# Mutating a nanobody against a pili assembly chaperone

Our target is a Gram-negative pili assembly chaperone from Prochlorococcaceae, or possibly one domain of it.

Target sequence: MKDLVTTSDTVIGSLCREVDGIRHRCRSLLEAMAKCNDESLSCRLKREFQQLSNRRIVLLETAKDMQSKGIEDKLSIAFLIEISSRPLAL

Starting nanobody, numbered sequentially along the chain: QVQLQESGGGLVQAGGSLRLSCAASGSISSIDVMGWYRQAPGKEREFVAAIRSSGITDYADSVKGRFTISRDNAKNTVYLQMNSLKPEDTAVYYCAVLTRRRGILKYWGQGTQVTVSS

Structure prediction before any mutation:
């Protein structure tokens, strides 16, 4: 027996998708930086990577704040914290 | 798809112990969090315990110190060791897992009855 459940998930599901998007984009940025010989482009790629890294941290802190308030489903918020906690490769 | 099978429920005297198991099969490589909920007659389903893929655990206040959740990644199985059982722990216990996909996909087991007699 299984359910697809998205109620608190309108917010938590959206945050999970954003974390996944950040991780995907960061992988692409690392690949682009590895090929880059142009200092100006390399600087822009590094800046975007740092902005996404900061955004992931904000999302993690948001998830921890939601957990401390106790309003959200415990299993779902634990999931968001888990996927947000994984460091981005550099 | 994930399929869940609970086991280990039964009748036990107050102060006794039980160990619940929940084996996951199917698309198990995507499971990030596993946990337990329970539902007593006439009450809403409530959170009991969760374990993340990292090993970090969380417990409802009512079971903290008495219940221990653990995970065997080789068997894709989550356990709930329930010690010092009380009549108020009587409920159907449900295994739940969360997977990463578009949003959150939550899967439930069919439940296993735990009855604690005074």
């Amino acid at each position: 027996m299984k359910d697809l459940v998205t109620t608190s998930d309108t917010v938590i599901g959206s945050l999970c998708r954003e974390v996944d998007g950040i991780r995907h984009r960061c992988r692409s940025l690392l690949e682009a930086m590895a090929k880059c010989n142009d200092e100006s482009l390399s600087c822009r790629l590094k800046r975007e990577f740092q902005q996404l890294s900061n955004r992931r941290i904000v999302l993690l802190e948001t998830a921890k704040d939601m957990q401390s308030k106790g309003i959200e489903d415990k299993l779902s918020i634990a999931f968001l914290i888990e996927i947000s906690s994984r460091p981005l490769a550099l | 798809q994930v399929q869940l099978q609970e086991s280990g429920g039964g009748l036990v005297q107050a102060g006794g112990s039980l160990r619940l198991s929940c084996a996951a099969s199917g698309s198990i490589s995507s499971i990030d969090v596993m946990g337990w909920y329970r539902q007593a007659p006439g009450k809403e389903r409530e959170f009991v315990a969760a374990i993340r893929s990292s090993g970090i655990t969380d417990y409802a206040d009512s079971v903290k110190g008495r219940f221990t959740i653990s995970r065997d990644n080789a068997k894709n199985t989550v356990y709930l060791q329930m010690n010092s059982l009380k009549p108020e722990d009587t409920a159907v216990y449900y295994c739940a897992v969360l997977t990463r996909r578009r949003g959150i996909l939550k899967y439930w087991g069919q439940g296993t009855q735990v009855t604690v007699s005074s």

Every structure and every effect we discuss is computed by a model, not measured.

## 1. Leu98 to Tyr and Ile104 to Trp

Model output for Leu98 to Tyr with Ile104 to Trp, both in the binder's CDR3: impaired binding. In the starting design, our reference, Leu98 rests against the target's Leu75 and Phe79, and Ile104 against its Cys16, Ser76 and Phe79. With both mutations, the model finds no reliable pose. Two aromatic rings may crowd this patch, but we cannot tell which is responsible.

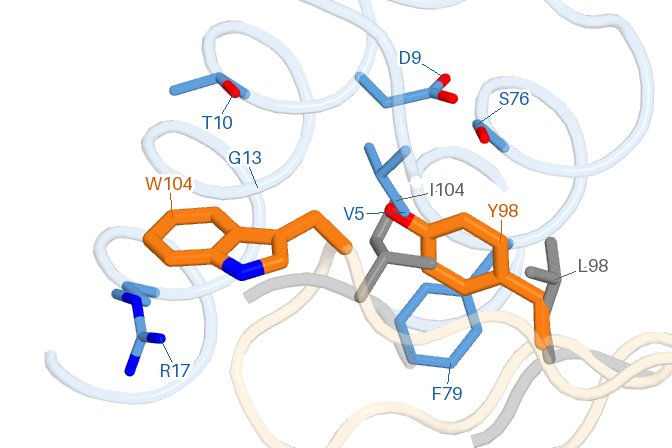
Leu98 to Tyr and Ile104 to Trp near the target's Gly13, Ser76 and Phe79, with old side chains gray, new ones orange and target residues blue. Throughout, dashed lines are the polar contacts of just the one model drawn; some don't hold up in repeat predictions, and the text doesn't count them.

## 2. Ile104 to Met

Swapping in Met for Ile104 is predicted to give a stronger binder. Methionine keeps the contacts with the target's Cys16, Ser76 and Phe79 and adds Ile12. Elsewhere, the binder's Asp32 picks up the target's Ile83. A longer, unbranched side chain can plausibly thread farther along this mostly nonpolar helical surface. The Met104 design becomes the reference.

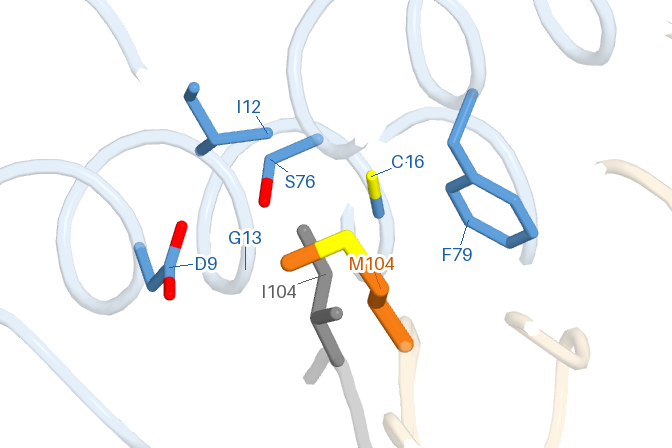
Ile104 to Met beside the target's Ile12, Cys16, Ser76 and Phe79.

## 3. Ile31 to Leu

Ile31 to Leu, in CDR1, is predicted to be about neutral for binding. Neither side chain makes lasting contact with the target in this design, so exchanging one hydrophobic isomer for the other probably has little to disturb. We keep Ile31.

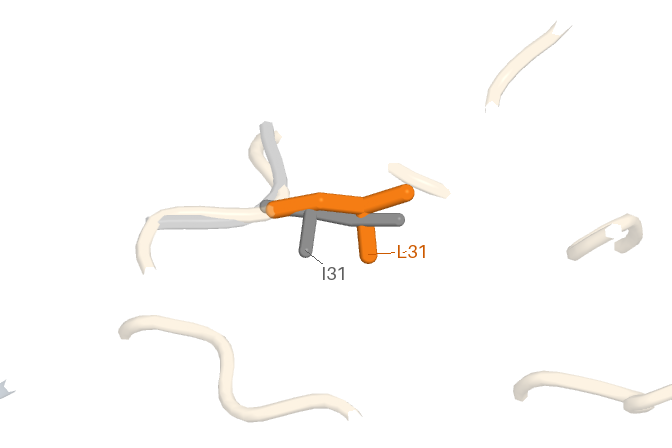
Ile31 to Leu, with no target residue near enough to draw.

## 4. Arg100 to Tyr

For Arg100 to Tyr, in CDR3, the model reports impaired binding. The arginine lies against the target's Phe79 and Ile83, close to the like charges of its Arg23 and Arg86. Tyrosine keeps that packing, removes the charge and hydrogen-bonds to the target's Asp20.

But look farther away. The binder's Asp32 loses Ile83, and its Ser53 loses a backbone hydrogen bond to the target's Glu82 and a hydrogen bond to Arg86. The ring may gain locally at the expense of the neighboring loops. Arg100 stays.

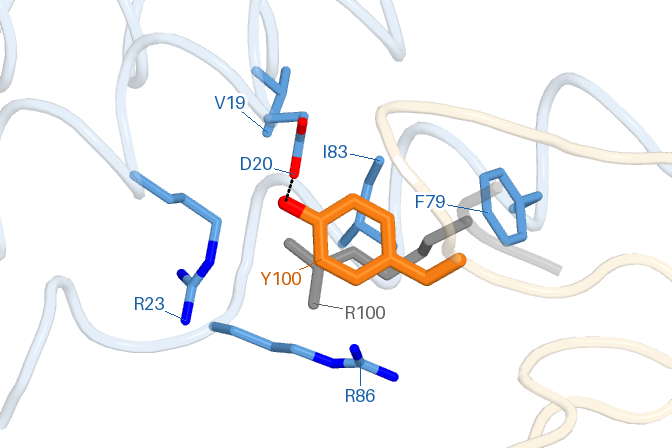
Arg100 to Tyr among the target's Asp20, Arg23, Phe79, Ile83 and Arg86.

## 5. Ser54 to Asn and Ala96 to Asp

Swapping in Asn for Ser54 and Asp for Ala96 should, by prediction, leave a much weaker binder. In the reference, Ser54 of CDR2 hydrogen-bonds to the target's Glu82, including through the backbone, while Ala96, at the base of CDR3, just grazes its Leu75. The variant has no dependable pose. Asparagine could upset those bonds, or aspartate could bury a charge beside the leucine, and this step cannot separate the two. We take neither.

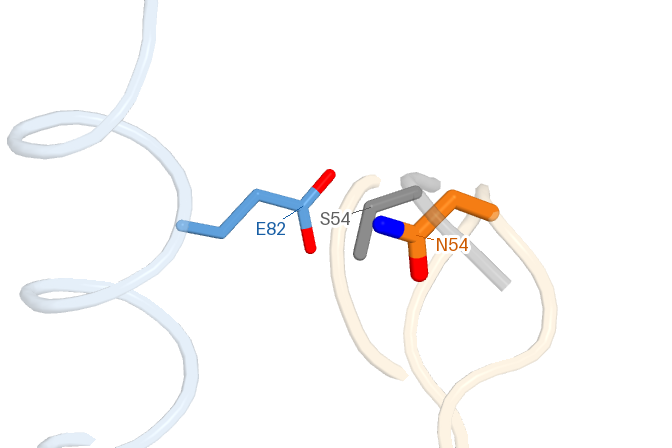
Ser54 to Asn next to the target's Glu82.

## 6. Val33 to Ile

Val33 to Ile is computed to be strongly unfavorable for binding. This CDR1 valine sits against the target's Leu75 and Phe79. Isoleucine adds just one carbon, yet the model can no longer place the binder with confidence. That suggests a closely fitted site, where being hydrophobic is not enough. Val33 remains.

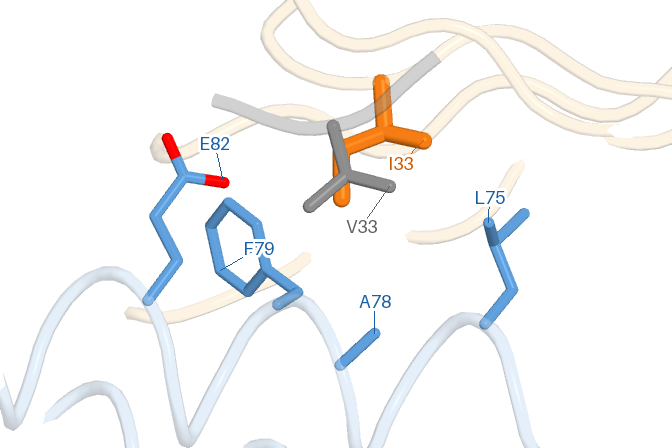
Val33 to Ile facing the target's Leu75, Ala78, Phe79 and Glu82.

## 7. Gly35 to Phe

Model output for Gly35 to Phe: impaired binding. The glycine, at the end of CDR1, only brushes the target's Leu75, and with phenylalanine no reliable pose emerges. What looks like a gap to fill may be clearance that the target's leucine needs. The reference is unchanged.

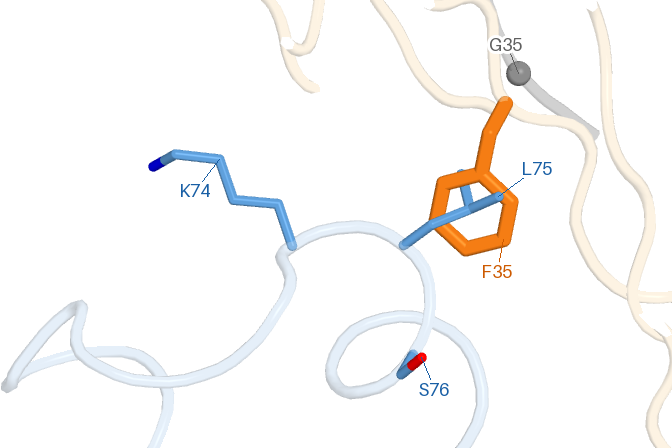
Gly35 to Phe, overlaid on the earlier design's pose, near the target's Lys74, Leu75 and Ser76.

## 8. Asp32 to Ser

With Ser swapped in for Asp32, the model expects a stronger binder. The CDR1 aspartate packs against the target's Phe79 and Ile83 and forms a salt bridge with its Arg86. Serine gives up nearly all of that, keeping only a glancing contact with Phe79.

Now watch its neighbor. The binder's Ile31 comes to rest on the target's Glu82, Ile83 and Arg86. The smaller, uncharged residue seems to let the loop settle differently, trading a salt bridge for better packing. Ser32 joins Met104 in the reference.

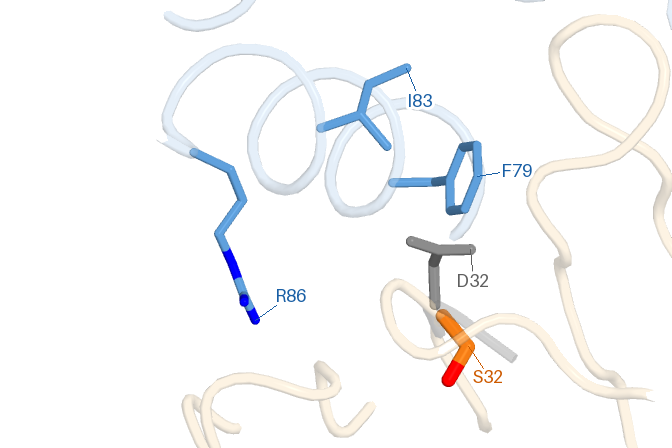
Asp32 to Ser beside the target's Phe79, Ile83 and Arg86.

## 9. Gly35 to Arg and Ser53 to Gly

Gly35 to Arg with Ser53 to Gly is predicted to be highly unfavorable for binding, and yields no trustworthy pose. Arginine brings bulk and charge to a position that skims the target's Leu75. In CDR2, glycine removes the hydroxyl from a serine that hydrogen-bonds to the target's Glu82. Crowding would fit what we saw with Phe35, but either mutation could contribute. Both are dropped.

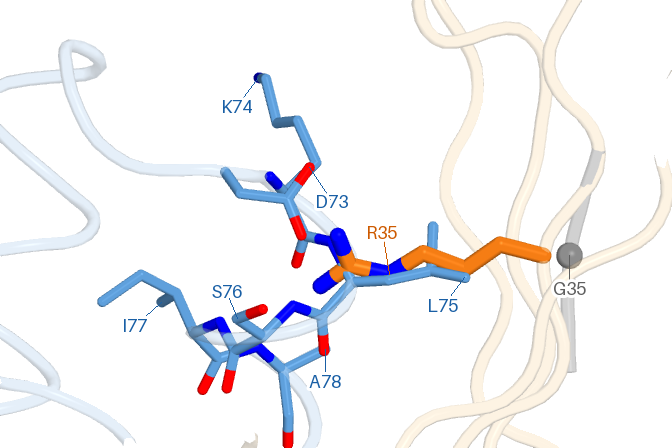
Gly35 to Arg, overlaid on the earlier design's pose, by the target's stretch from Asp73 to Ala78.

## 10. Met104 to Leu

For Met104 to Leu, the model reports severely impaired binding. In the current reference, the methionine touches the target's Ser8, Ile12, Cys16, Ser76 and Phe79, with a backbone hydrogen bond to Ser8. Leucine gives no convincing pose. Both branched residues tried here fare worse than methionine, so reach and flexibility probably matter. We keep Met104.

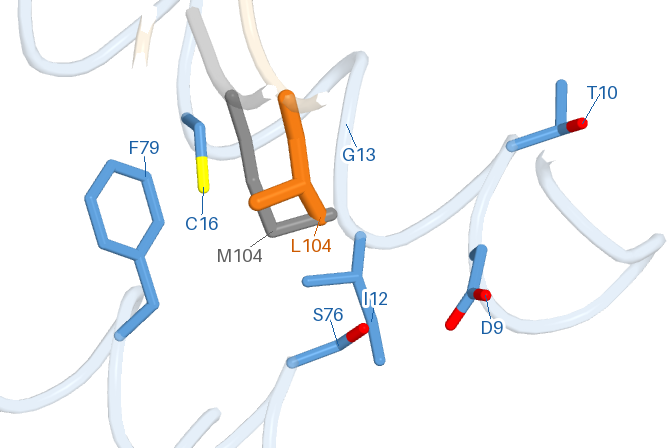
Met104 to Leu near the target's Ile12, Cys16, Ser76 and Phe79.

## 11. Arg52 to Lys

Swapping in Lys for Arg52 is expected to weaken binding. This CDR2 arginine leans on the target's Glu82. Lysine does too, and adds a salt bridge to it and a contact with the target's Ala78. However, the binder's Ser53 and Ser54 both lose their backbone hydrogen bonds to Glu82. The loop's overall grip on that glutamate appears to be worth more than one new ion pair. Arg52 stays.

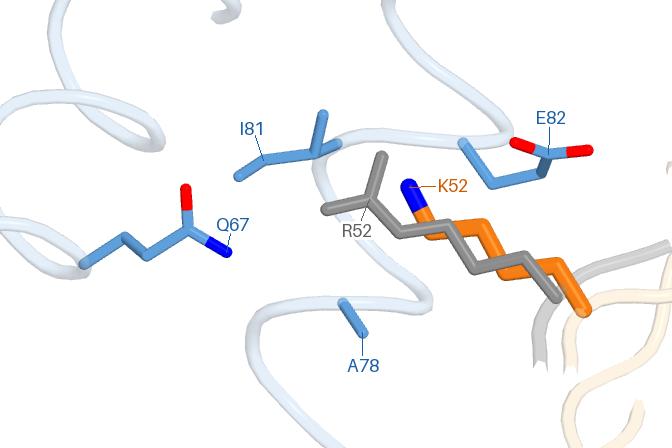
Arg52 to Lys with the target's Ala78, Ile81 and Glu82.

## 12. Arg102 to Met

Arg102 to Met comes out roughly neutral for predicted binding. The CDR3 arginine has only fleeting contact with the target's Ser8 and Arg17, and methionine merely grazes Arg17. A salt bridge appears between the binder's Asp58 and the target's Lys74, with no evident net benefit. Position 102 seems peripheral, and the reference stands.

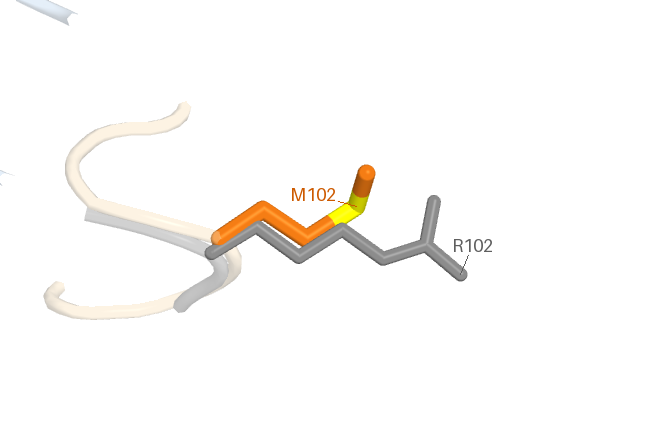
Arg102 to Met, with no target residue within drawing range.

## 13. Thr99 to Tyr and Arg100 to Glu

Model output for Thr99 to Tyr with Arg100 to Glu: impaired binding. At position 99, either residue scarcely reaches the target's Phe79. At 100, reversing the charge trades a salt bridge with the target's Asp20 for one with its Arg86, while the packing on Phe79 and Ile83 survives.

The binder's Ser32 gains a contact with Phe79 and a hydrogen bond to Arg86, but its Ile31 loses Glu82, Ile83 and Arg86. That loss may be the cost, though we cannot assign it to one mutation. Neither is carried forward.

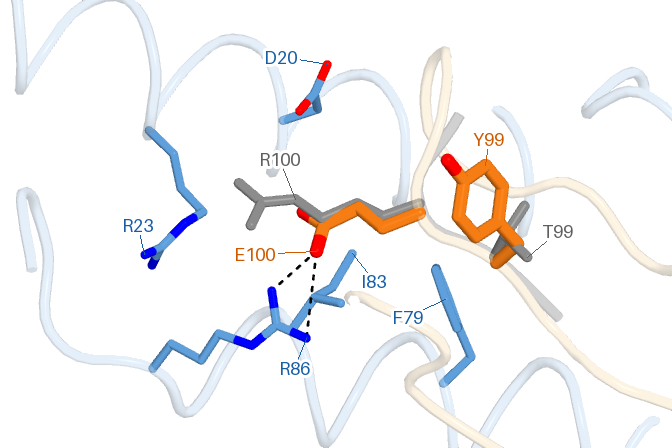
Thr99 to Tyr and Arg100 to Glu near the target's Asp20, Arg23, Phe79, Ile83 and Arg86.

## 14. Gly35 to Leu

Swapping in Leu for Gly35 leaves a far weaker binder in the prediction. The glycine's light touch on the target's Leu75 again gives way to a complex the model cannot settle on. Aromatic, charged and aliphatic replacements all share added bulk, so lack of room is the simplest reading. Gly35 remains.

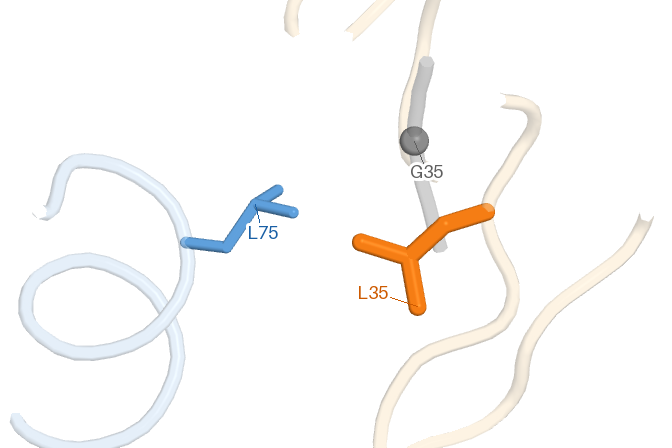
Gly35 to Leu opposite the target's Leu75.

## 15. Ala50 to Val and Tyr107 to Lys

Ala50 to Val with Tyr107 to Lys is predicted to be favorable for binding. In CDR2, valine keeps alanine's contact with the target's Leu75 and offers it more nonpolar surface. The binder's Arg52 also gains a salt bridge to the target's Glu82.

In CDR3, Tyr107 lies against the target's Val5, whereas lysine finds no steady partner. Backbone hydrogen bonds also disappear between the binder's Lys106 and the target's Thr6, and between the binder's Trp108 and the target's Leu4. Holding this end of the target thus seems dispensable. Neither mutation is tested alone, so the gain belongs to the pair, and both enter the reference.

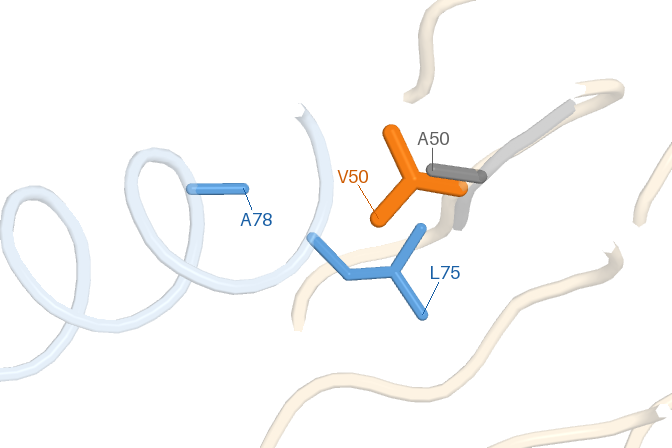
Ala50 to Val beside the target's Leu75 and Ala78.

## 16. Ile31 to Tyr

For Ile31 to Tyr, the model reports impaired binding. Unlike in step 3, Ile31 now lies against the target's Glu82, Ile83 and Arg86. Tyrosine keeps the latter two and hydrogen-bonds to the target's Arg23. The binder's Val33 gains contact with Glu82, and its Asp58 pairs with the target's Lys74.

Meanwhile, the binder's Ser53 loses its backbone hydrogen bond to Glu82, and Ser54 loses its bonds to that residue altogether. As with Lys52, new contacts apparently fail to repay a loosened CDR2. We keep Ile31.

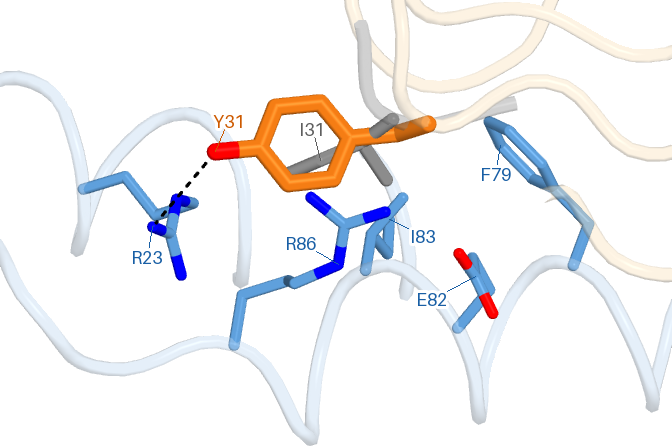
Ile31 to Tyr among the target's Arg23, Phe79, Glu82, Ile83 and Arg86.

## 17. Arg102 to Gly

Swapping in Gly for Arg102 is predicted to leave about as good a binder. The arginine hardly meets the target's Arg17, and glycine makes a backbone hydrogen bond to it. Together with Met102, this suggests that the side chain here contributes little. The reference keeps Arg102.

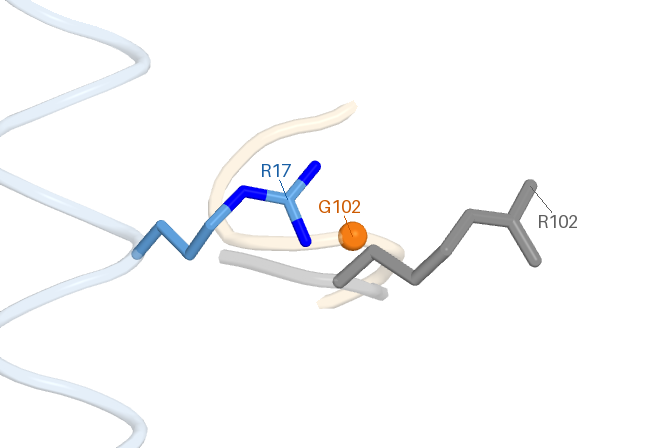
Arg102 to Gly near the target's Arg17.

## 18. Val33 to Ala

Val33 to Ala is strongly unfavorable for modelled binding. The valine nestles against the target's Leu75, Ala78 and Phe79, and with alanine there is no credible pose. Recall that isoleucine also fares badly. The site appears to select for size, with alanine leaving a hollow and isoleucine overfilling it. Val33 stays.

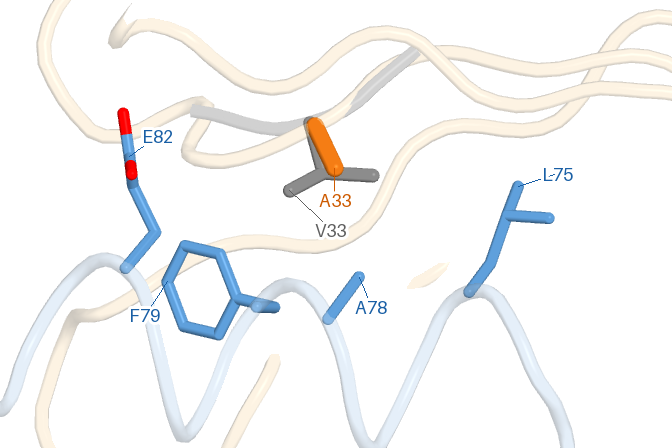
Val33 to Ala, overlaid on the earlier design's pose, with the target's Leu75, Ala78, Phe79 and Glu82.

## 19. Thr99 to Ser

Model output for Thr99 to Ser: impaired binding. Both residues make only marginal contact with the target's Phe79, so the contacts do not explain this result. Threonine's branching might help shape CDR3, but that is conjecture. We keep Thr99.

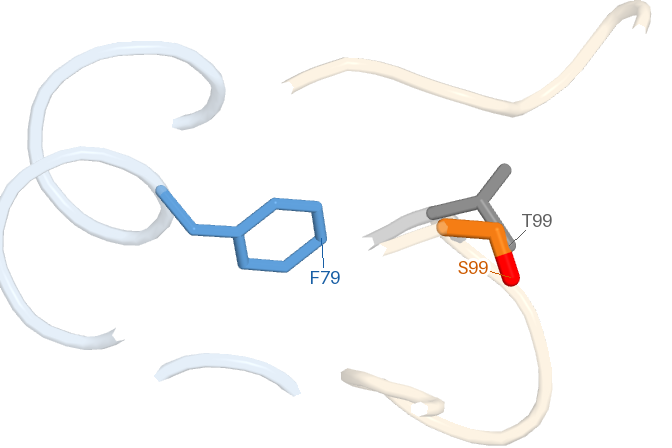
Thr99 to Ser near the target's Phe79.

## What this target wants from a binder

The best design is the reference from step 15, carrying Asp32 to Ser, Ala50 to Val, Ile104 to Met and Tyr107 to Lys. It is predicted to bind far better than the starting nanobody, with moderate confidence in the modelled interface.

Final sequence: QVQLQESGGGLVQAGGSLRLSCAASGSISSISVMGWYRQAPGKEREFVAVIRSSGITDYADSVKGRFTISRDNAKNTVYLQMNSLKPEDTAVYYCAVLTRRRGMLKKWGQGTQVTVSS

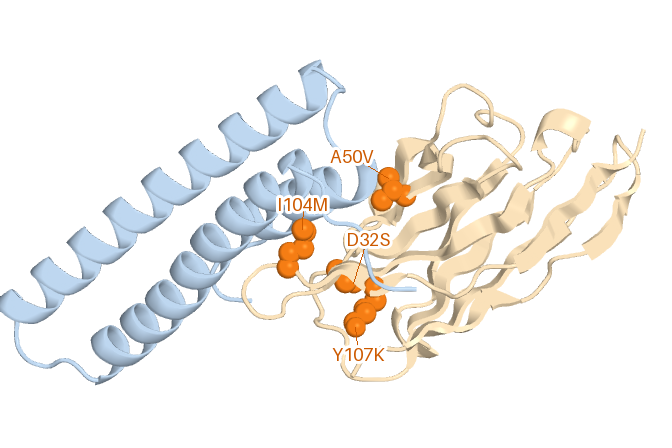
The whole final complex, with the target pale blue, the binder pale orange and the side chains that differ from the start as orange spheres.

The predictions favor closely sized nonpolar side chains around the target's Leu75, Ala78 and Phe79. On the binder, that means valine at 33 and glycine at 35, alongside Leu98 and Val50, the latter supported only together with Lys107. They favor flexible methionine at 104, reaching the target's Ile12 and Cys16, and small, neutral serine at 32, which seems to let Ile31 pack against the target's Ile83 and Arg86.

Around that core, the predictions favor keeping the binder's Arg52, Ser53 and Ser54 on the target's Glu82, retaining Thr99, and leaving Arg100 beside the target's Asp20. The binder's Tyr37 and Lys106 bond to the target's Asp73, and its Phe47 lies on the target's Lys74 and Leu75, though none of these three is tested. Position 102 tolerates both replacements tried.

What the predictions discourage is bulk at 35, resizing 33, branched side chains at 104, and tyrosine at 31 or 100. Above all, they caution against winning a local contact at the price of the hydrogen bonds from CDR2 to the target's Glu82.